# Side chains at the interface: a minibinder for C757.05c

Our target was C757.05c, a peptidase M20 domain-containing protein from the fission yeast Schizosaccharomyces pombe. The site combined a loop bearing aspartate, proline and lysines with a neighbouring helix, where acidic side chains surrounded a hydrophobic patch.

The target sequence was: GPLNFGYLSWGQHSILEQDSVQLISHQSLLPAGDNLISLHKSLVEIESLGGNEVNVSDFLKSYLESKGLTVELQRVSSNPTVRDNVYAYLGSQRNTKVVLTSHIDTVNPFLPYYIEGDKIHGRGSCDAKSSVAAQIFAMLELMSEGKVQEGDLSLLFVVGEEIDGIGMKTVANKLNADWEVAIFGEPTENKLGVGHKGNFRFDVYAHGKACHSGYPQEGFSAIEFLLRQCVKLMDTDLPKSKLLGPSTINIGTIEGGAAANILAAEAKAEVFIRVAEDIETIRDIAEDLFDTEHSEIKVIQYSPPQYLDYDIPGMDTVVLAYATDIPYLSDRKMKIYLFGPGSIREAHGPNEYVTFSQLFEGLNGYKRMVMYNLR

The starting minibinder, 117 residues long, was: EEVEITVTYNGETYTYYLINPRKAIFFILILLRQIARRGAKEVTITVTSEDPEALELLAEAIKAALELLGYKSVEITVEGNKVTITAKDENGKPLSPEELKKALREALELIEKLEKE

The two are predicted to dock like this:
């Protein structure tokens, strides 16, 4: 028979048979085509490439207000376009025990919404509008079930995660709301993220003294120096994490020199370390090897590994290879979870999608995580 | 081949897991230099490994490094696959950052000589 999309043939039919509900105007918005799938469709169809998120923010404000939530737009920037974070809660209590949070921007390019079999395609259909939609419906369902009240739960949707992180930076510095638990949405295949490795990226500029290669004692080879120091780095064992696995070192590029018969006066390497533990000691190693009389180091990226909470019984876990906005809130005294529908491997590609089952399982996961943390 | 290193100073304990004990020494020496730079008066390092030759090398390297870093009372205790090194500062002049860098280089050179034997 026809695909039994429970959400499409949903208990909405029984709600629609309750004509007396039409007298409660805001309640009738839920049964008449307002469901998890229709919200997800609306979000994906609104283009929100990084730097151009205003239309999705405005949509969310209107949508969430129509559900009875108090909504604040937090201005992040106005140039070249308006970019607003969205913060929503019940009543007037801005501080809540739990916040569900996801980003509303997407990577390039825009991909149109369409359904093929059990897959919902579109840019952001997985990363992270699947989490946005699932988090919203988790809150709405818990509200309708009488399981959350003012002060329990809020929603926070931020701009710019995929490009500059300015949305969550602005939250950290200026939103002035307190939470005991934050649940971040990213594609984790509906598993609890246990953490992600840190990033230590740096460039090394080595300096020598050119001379004819037949008289090397007259100069100093920048290339030879840089190669020797890079080998020392690669021969250094770095700590692993029981949870996150090993640290890794990648010498991504190396270049230098002018000609085969001349000692190189200059050389450069680009180094990327995936940090499992103790980024400070790893940085000191790099500085000892490369911040010398013959070279200097330029730090491009320096973020420590992030460990997360995963204490909810019966939920599977996963180690993540990608970074998130979580570090901007990591100094706060709270529990931090990471969880969401779909796979990052599909999310940034040309055929991004999420499945119907992943979306509904994500919804149920968020409800479970919220209820666990409210008890 | 995994090596576990526990470092205790200033009332706090840190545990590190390294994959290859013969390649672990540079990380350990940089860590010890950081501890000395922070002014720790007593340091306890425990190294656990299933490779007894690596334990002996690491113990000698750590002892030499601690002495170069200004710790004069260095005691080694061996219990099976575990070596514990306890070092105490005896109130000498603190080493400058430059002297600490030099001490590290000297310790690494000594270790390279020991590995060739």
């Amino acid at each position: 028979g026809p695909l039994n999309f429970g959400y499409l043939s949903w208990g909405q039919h029984s709600i629609l048979e309750q004509d007396s509900v039409q007298l409660i105007s805001h309640q009738s918005l839920l049964p008449a085509g307002d469901n998890l799938i229709s919200l997800h469709k609306s979000l994906v169809e609104i283009e929100s490439l990084g730097g151009n998120e205003v239309n999705v923010s405005d949509f969310l404000k209107s949508y969430l207000e129509s559900k009875g939530l108090t909504v604040e737009l937090q201005r992040v920037s106005s140039n070249p376009t308006v970019r607003d974070n969205v913060y929503a809660y019940l009543g007037s209590q801005r501080n809540t025990k739990v916040v569900l949070t996801s980003h509303i921007d997407t990577v390039n390019p825009f991909l149109p919404y369409y359904i093929e079999g059990d897959k919902i395609h579109g840019r952001g259909s997985c990363d992270a509008k699947s989490s946005v939609a699932a988090q919203i419906f988790a809150m709405l369902e818990l509200m309708s079930e009488g399981k959350v009240q003012e002060g329990d739960l809020s929603l926070l949707f931020v701009v710019g995660e995929e490009i500059d992180g300015i949305g969550m930076k602005t939250v950290a510095n200026k939103l002035n709301a307190d939470w005991e638990v934050a649940i971040f949405g990213e594609p984790t295949e509906n598993k609890l993220g246990v953490g992600h490795k840190g990033n230590f990226r740096f460039d090394v500029y080595a300096h020598g003294k050119a001379c004819h290669s037949g008289y090397p004692q007259e100069g100093f080879s920048a290339i030879e120096f840089l190669l020797r120091q890079c080998v020392k780095l690669m021969d250094t064992d770095l700590p692993k994490s029981k949870l996150l696995g090993p640290s890794t070192i990648n010498i991504g590029t190396i270049e230098g020199g002018a000609a085969a018969n001349i000692l190189a006066a200059e050389a450069k390497a680009e180094v990327f370390i995936r940090v499992a533990e103790d980024i400070e000691t790893i940085r000191d190693i790099a500085e000892d090897l490369f911040d010398t009389e013959h070279s200097e180091i330029k730090v491009i990226q320096y973020s420590p590994p992030q460990y997360l909470d995963y204490d909810i019984p019966g939920m599977d876990t996963v180690v993540l290879a990608y970074a998130t906005d979580i570090p901007y809130l990591s100094d706060r005294k709270m529990k931090i979870y990471l969880f969401g529908p779909g796979s990052i491997r599909e999310a940034h590609g040309p055929n991004e999608y999420v499945t119907f089952s992943q979306l509904f399982e994500g919804l149920n996961g968020y409800k479970r995580m919220v209820m666990y943390n409210l008890r | 081949e995994e090596v576990e290193i526990t470092v205790t100073y200033n009332g706090e304990t840190y545990t590190y897991y390294l994959i290859n004990p013969r390649k672990a020494i540079f990380f350990i020496l940089i860590l010890l230099r950081q501890i000395a730079r922070r002014g720790a008066k007593e340091v306890t390092i425990t190294v656990t490994s299933e490779d007894p030759e690596a334990l002996e090398l690491l113990a000698e390297a750590i002892k030499a490094a601690l002495e170069l870093l200004g710790y004069k009372s260095v005691e080694i205790t061996v219990e099976g696959n575990k070596v514990t090194i306890t070092a105490k500062d005896e109130n000498g002049k603190p080493l400058s950052p430059e002297e600490l860098k030099k001490a590290l280089r000297e310790a690494l050179e000594l270790i390279e000589k020991l590995e060739k034997e």

The binder met the site mainly through its second strand, its first helix and the loop between them. All structures and binding effects here were computed, and none was measured in an experiment. Each design was made from, and compared with, the best one so far, called the parent.

## The start of the binder helix

We began with A24T, in the binder's first helix, where Ala24 only grazed the target's Asp237. The mutation was predicted to impair binding. The complex could not be modelled reliably, so there were no new contacts to read, but threonine's branched side chain may have been too bulky here.

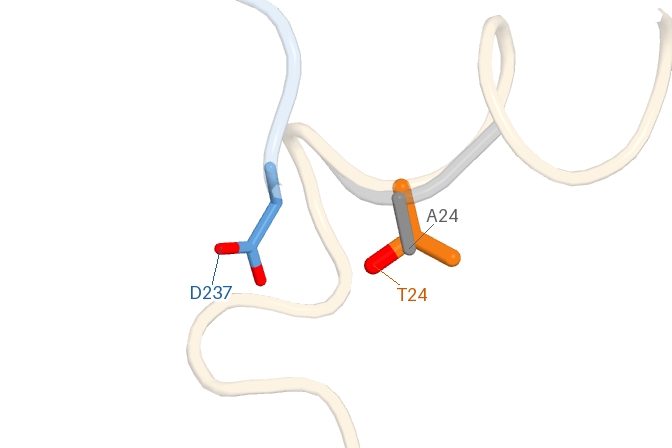
A24T is shown with target Asp237, with the old side chain in gray, the new one in orange and the target in blue. Throughout, dashed lines are the polar contacts of just the one model drawn; the text counts only contacts that most of the models share.

A24N replaced the same alanine, at the edge of target Asp237, with asparagine. Predicted binding was much weaker. No dependable pose emerged, and a shortage of room was again a possible reason.

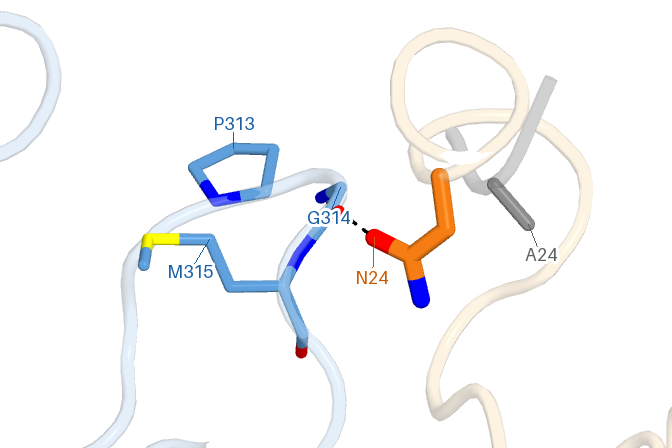
A24N is shown with target Pro313, Gly314 and Met315, the parent overlaid on the new pose.

A24S added a hydroxyl to that alanine beside target Asp237. The modelled interaction got slightly stronger, and this design became the parent. Ser24 formed a hydrogen bond to Asp237, probably because serine could offer the acid a donor without the bulk of threonine or asparagine.

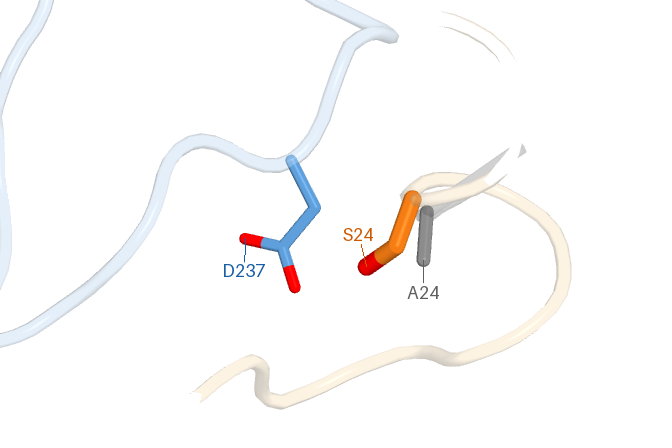
A24S is shown beside target Asp237.

## The face of the binder helix

F26H and R38H came together. Binder Phe26 had rested against target Thr236, Ile285, Asp288 and Leu289, while binder Arg38 had formed a salt bridge with target Glu280. The pair was predicted to be deleterious. The binder's placement was uncertain, and either reduced hydrophobic packing or the lost positive charge could have been responsible.

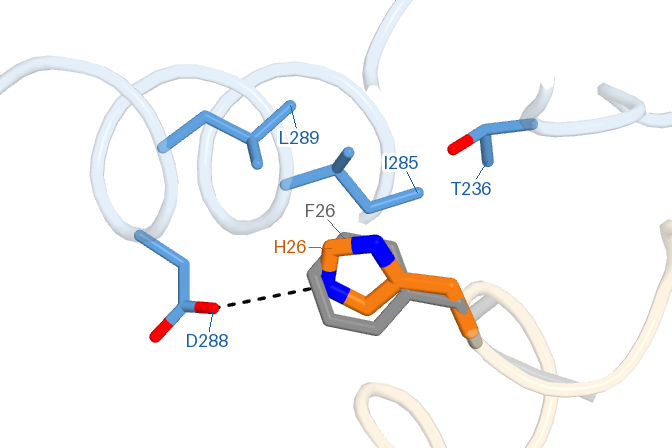
F26H is shown with target Thr236, Ile285, Asp288 and Leu289.

The next design combined K23N with F26W. Binder Lys23 had touched target Asp235 and Asp237, sharing a backbone hydrogen bond with the latter, and Phe26 had covered the hydrophobic patch. The modelled interaction got much weaker. Without a trustworthy structure, an oversized tryptophan could not be told apart from the loss of a lysine near two acids.

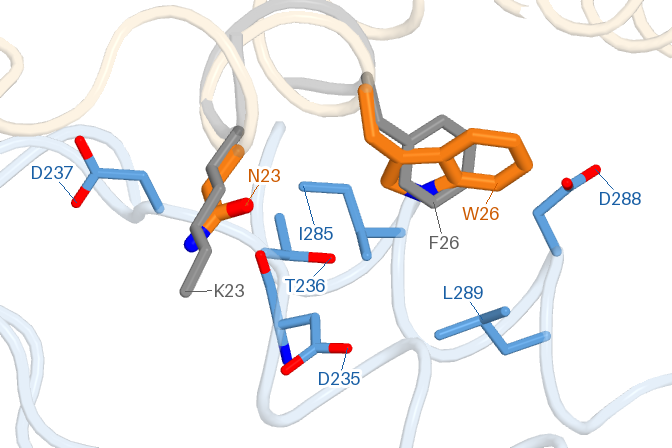
F26W and K23N are shown with target Asp235, Thr236, Asp237, Ile285, Asp288 and Leu289.

S24H and F26S replaced the binder serine bonded to target Asp237 and the ring lying on target Ile285 and Leu289. They were predicted to impair binding severely. No reliable pose was found; plausibly, a tight position had become crowded while a hydrophobic surface was left uncovered.

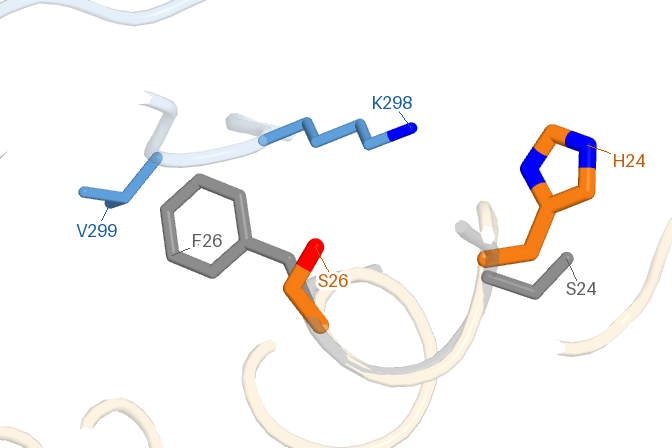
F26S and S24H are shown with target Lys298 and Val299, the parent overlaid on the new pose.

Then came E1D with F26Y. Binder Glu1 had made no consistent target contact, whereas Phe26 had lain across the patch, reaching target Asp288. Predicted binding was much stronger, and both mutations were carried forward. Tyr26 kept the packing against target Thr236, Ile285 and Leu289 and added a hydrogen bond to Asp288. Binder Asp1 found no steady partner, so the tyrosine hydroxyl was the likelier cause, although it was never tested alone.

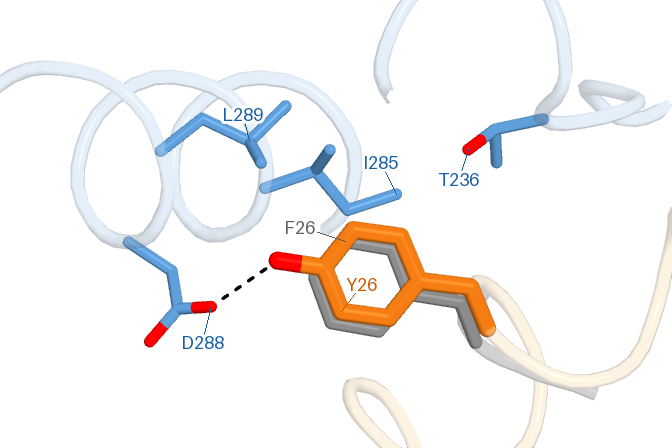
F26Y is shown with target Thr236, Ile285, Asp288 and Leu289.

## The binder strand and its neighbouring helix

L18W and Y26R changed both elements. On the binder strand, Leu18 had touched target Leu238 and Pro239; on the helix, Tyr26 had engaged the patch and target Asp288. The modelled interaction got weaker. Trp18 lay against target Lys240 instead, and Arg26 formed a salt bridge with Asp288 but left Ile285 and approached target Lys232. Despite some gains elsewhere, binder Glu2 lost its salt bridge to Lys240, and binder Ile19 its backbone hydrogen bond to target Asp237. Repulsion between like charges and a disturbed strand may both have contributed.

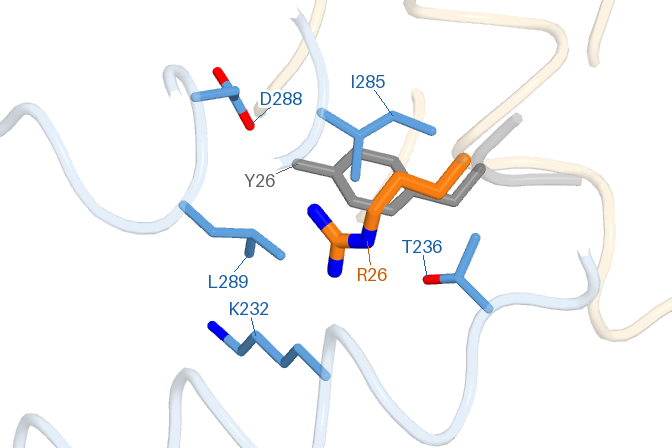
Y26R is shown with target Lys232, Thr236, Ile285, Asp288 and Leu289.

Y17R altered binder Tyr17, which had paired backbone to backbone with target Lys240 and leaned on both Lys240 and Lys242. This mutation was predicted to be strongly deleterious. The pose was too uncertain to interpret, but a positive charge beside two lysines was a likely source of repulsion.

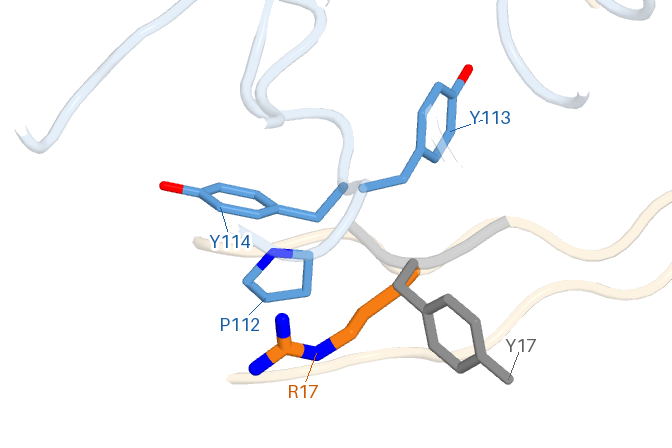
Y17R is shown with target Pro112, Tyr113 and Tyr114, the parent overlaid on the new pose.

L18F, I19E and Q34R arrived together. Binder Leu18 had touched target Leu238 and Pro239. Ile19, in the binder loop, had contacted target Lys240 and made a backbone hydrogen bond to Asp237. Gln34, in the binder helix, had hydrogen-bonded to target Thr281 and the Glu280 backbone, and touched Asp284. The combination was predicted to improve binding and became the parent.

Phe18 extended its packing to Asp237, and Glu19 kept the backbone bond while adding a salt bridge to Lys240. Arg34 formed salt bridges with target Asp278, Glu280 and Asp284, although binder Arg33 lost its own to Asp284. Better charge matching and broader packing probably helped, but no single mutation could take the credit.

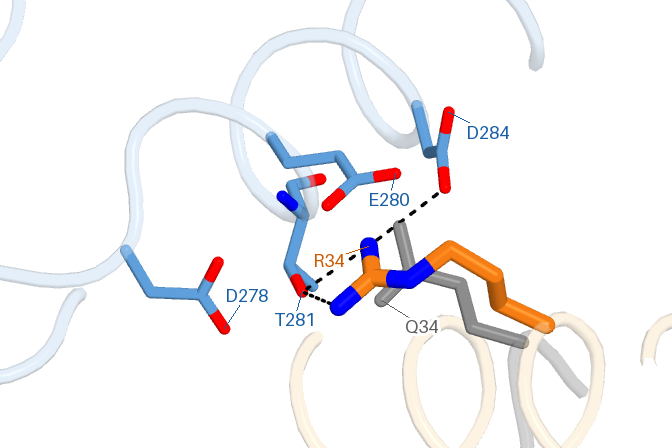
Q34R is shown with target Asp278, Glu280, Thr281 and Asp284.

F18V and R34S replaced the binder ring spanning target Asp237 to Pro239 and the arginine among target Asp278, Glu280 and Asp284. Predicted binding was weaker. Val18 reached only Pro239, and Ser34 made just a hydrogen bond to Asp284. The shorter side chains apparently gave up more than new contacts elsewhere could repay.

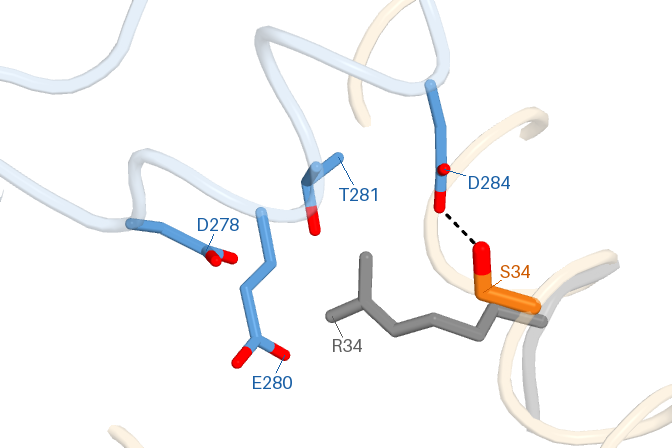
R34S is shown with target Asp278, Glu280, Thr281 and Asp284.

Y17E put an acid where binder Tyr17 had lain along target Lys240 and Lys242. It was predicted to be neutral, so the parent was retained. Glu17 preserved the backbone pairing and packing and gained a salt bridge with Lys242. That bridge may merely have offset the loss of the ring, but the contrast with arginine suggested that charge mattered here.

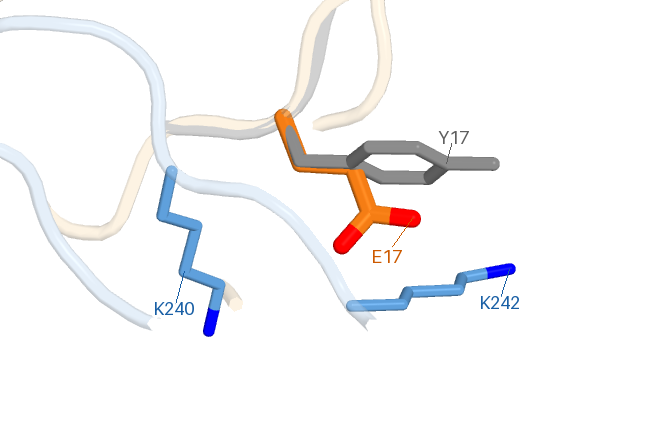
Y17E is shown with target Lys240 and Lys242.

## The target's hydrophobic patch and surrounding acids

Y26T and R34Q changed the binder tyrosine that had covered the patch and bonded to target Asp288, along with the arginine in the acidic cluster. The modelled interaction got much weaker. There was no dependable structure to inspect. Earlier parents had accommodated glutamine at position 34, which pointed toward the missing ring, though both changes could have mattered.

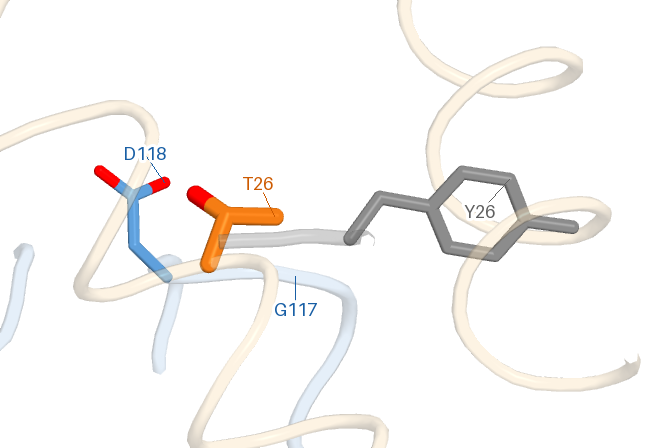
Y26T is shown with target Gly117 and Asp118, the parent overlaid on the new pose.

F18I and Y26W exchanged two binder aromatics: Phe18, on target Asp237 to Pro239, and Tyr26, on the patch and target Asp288. Together they were predicted to be strongly deleterious. Ile18 only brushed Asp237, while Trp26 still covered the patch but lacked the hydrogen bond to Asp288. Binder Glu19, Asn20 and Lys23 also lost contacts with Asp237. A looser fit along the target loop and the missing hydroxyl were both plausible causes.

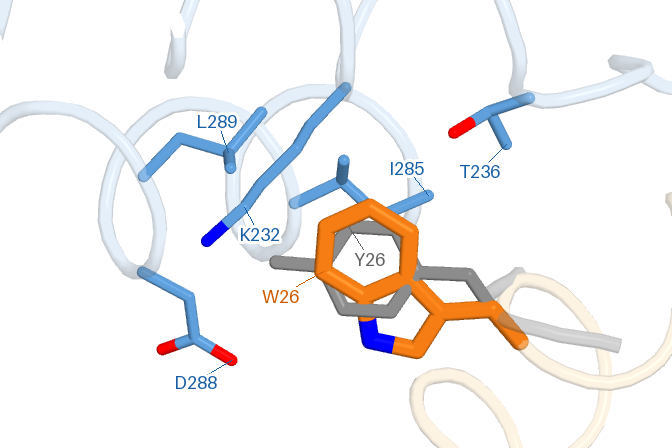
Y26W is shown with target Lys232, Thr236, Ile285, Asp288 and Leu289.

I19 returned through E19I, alongside K23E and R34Q. In the parent, Glu19 had paired with target Lys240, Lys23 had touched target Asp235 and Asp237, and Arg34 had engaged the acidic cluster. Predicted binding was much weaker. The binder could not be placed with confidence, but removing salt bridges while setting a glutamate beside two aspartates probably spoiled the charge match.

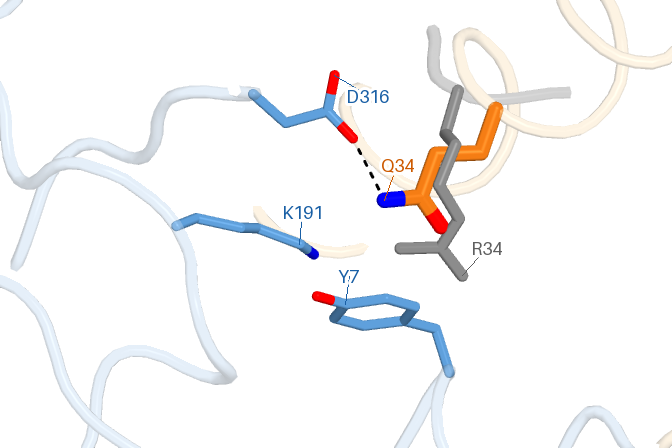
R34Q is shown with target Tyr7, Lys191 and Asp316, the parent overlaid on the new pose.

## The interface as a whole

The best design was the one that introduced L18F, I19E and Q34R, having inherited A24S, E1D and F26Y. Its predicted binding was much stronger than that of the start, and its interface was modelled with confidence.

Its sequence was: DEVEITVTYNGETYTYYFENPRKSIYFILILLRRIARRGAKEVTITVTSEDPEALELLAEAIKAALELLGYKSVEITVEGNKVTITAKDENGKPLSPEELKKALREALELIEKLEKE

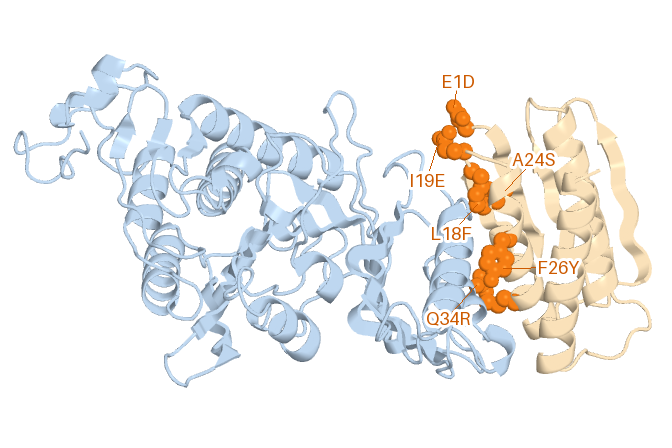
The final complex is shown with the target in pale blue, the binder in pale orange and the side chains that differ from the start as orange spheres.

So what did this target want? Along its loop, the predictions favored backbone hydrogen bonds from binder positions 17, 19, 20 and 23 to target Lys240 and Asp237. The preferred binder side chains were tyrosine or glutamate at 17, phenylalanine at 18, glutamate at 19, lysine at 23 and a small serine at 24.

Against the target helix, they favored binder Tyr26, which combined hydrophobic packing with a hydrogen bond to target Asp288, and Arg34 facing the acidic cluster. Binder Tyr16, Phe27 and Ile30 supplied further packing, and Arg33, Arg37 and Arg38 further salt bridges.

The predictions disfavored arginine at 17 and the residues larger than serine tried at 24. Less certainly, because those mutations came in groups, they disfavored valine, isoleucine or tryptophan at 18, an acid at 23, neutral residues at 34 and every replacement tried for Tyr26.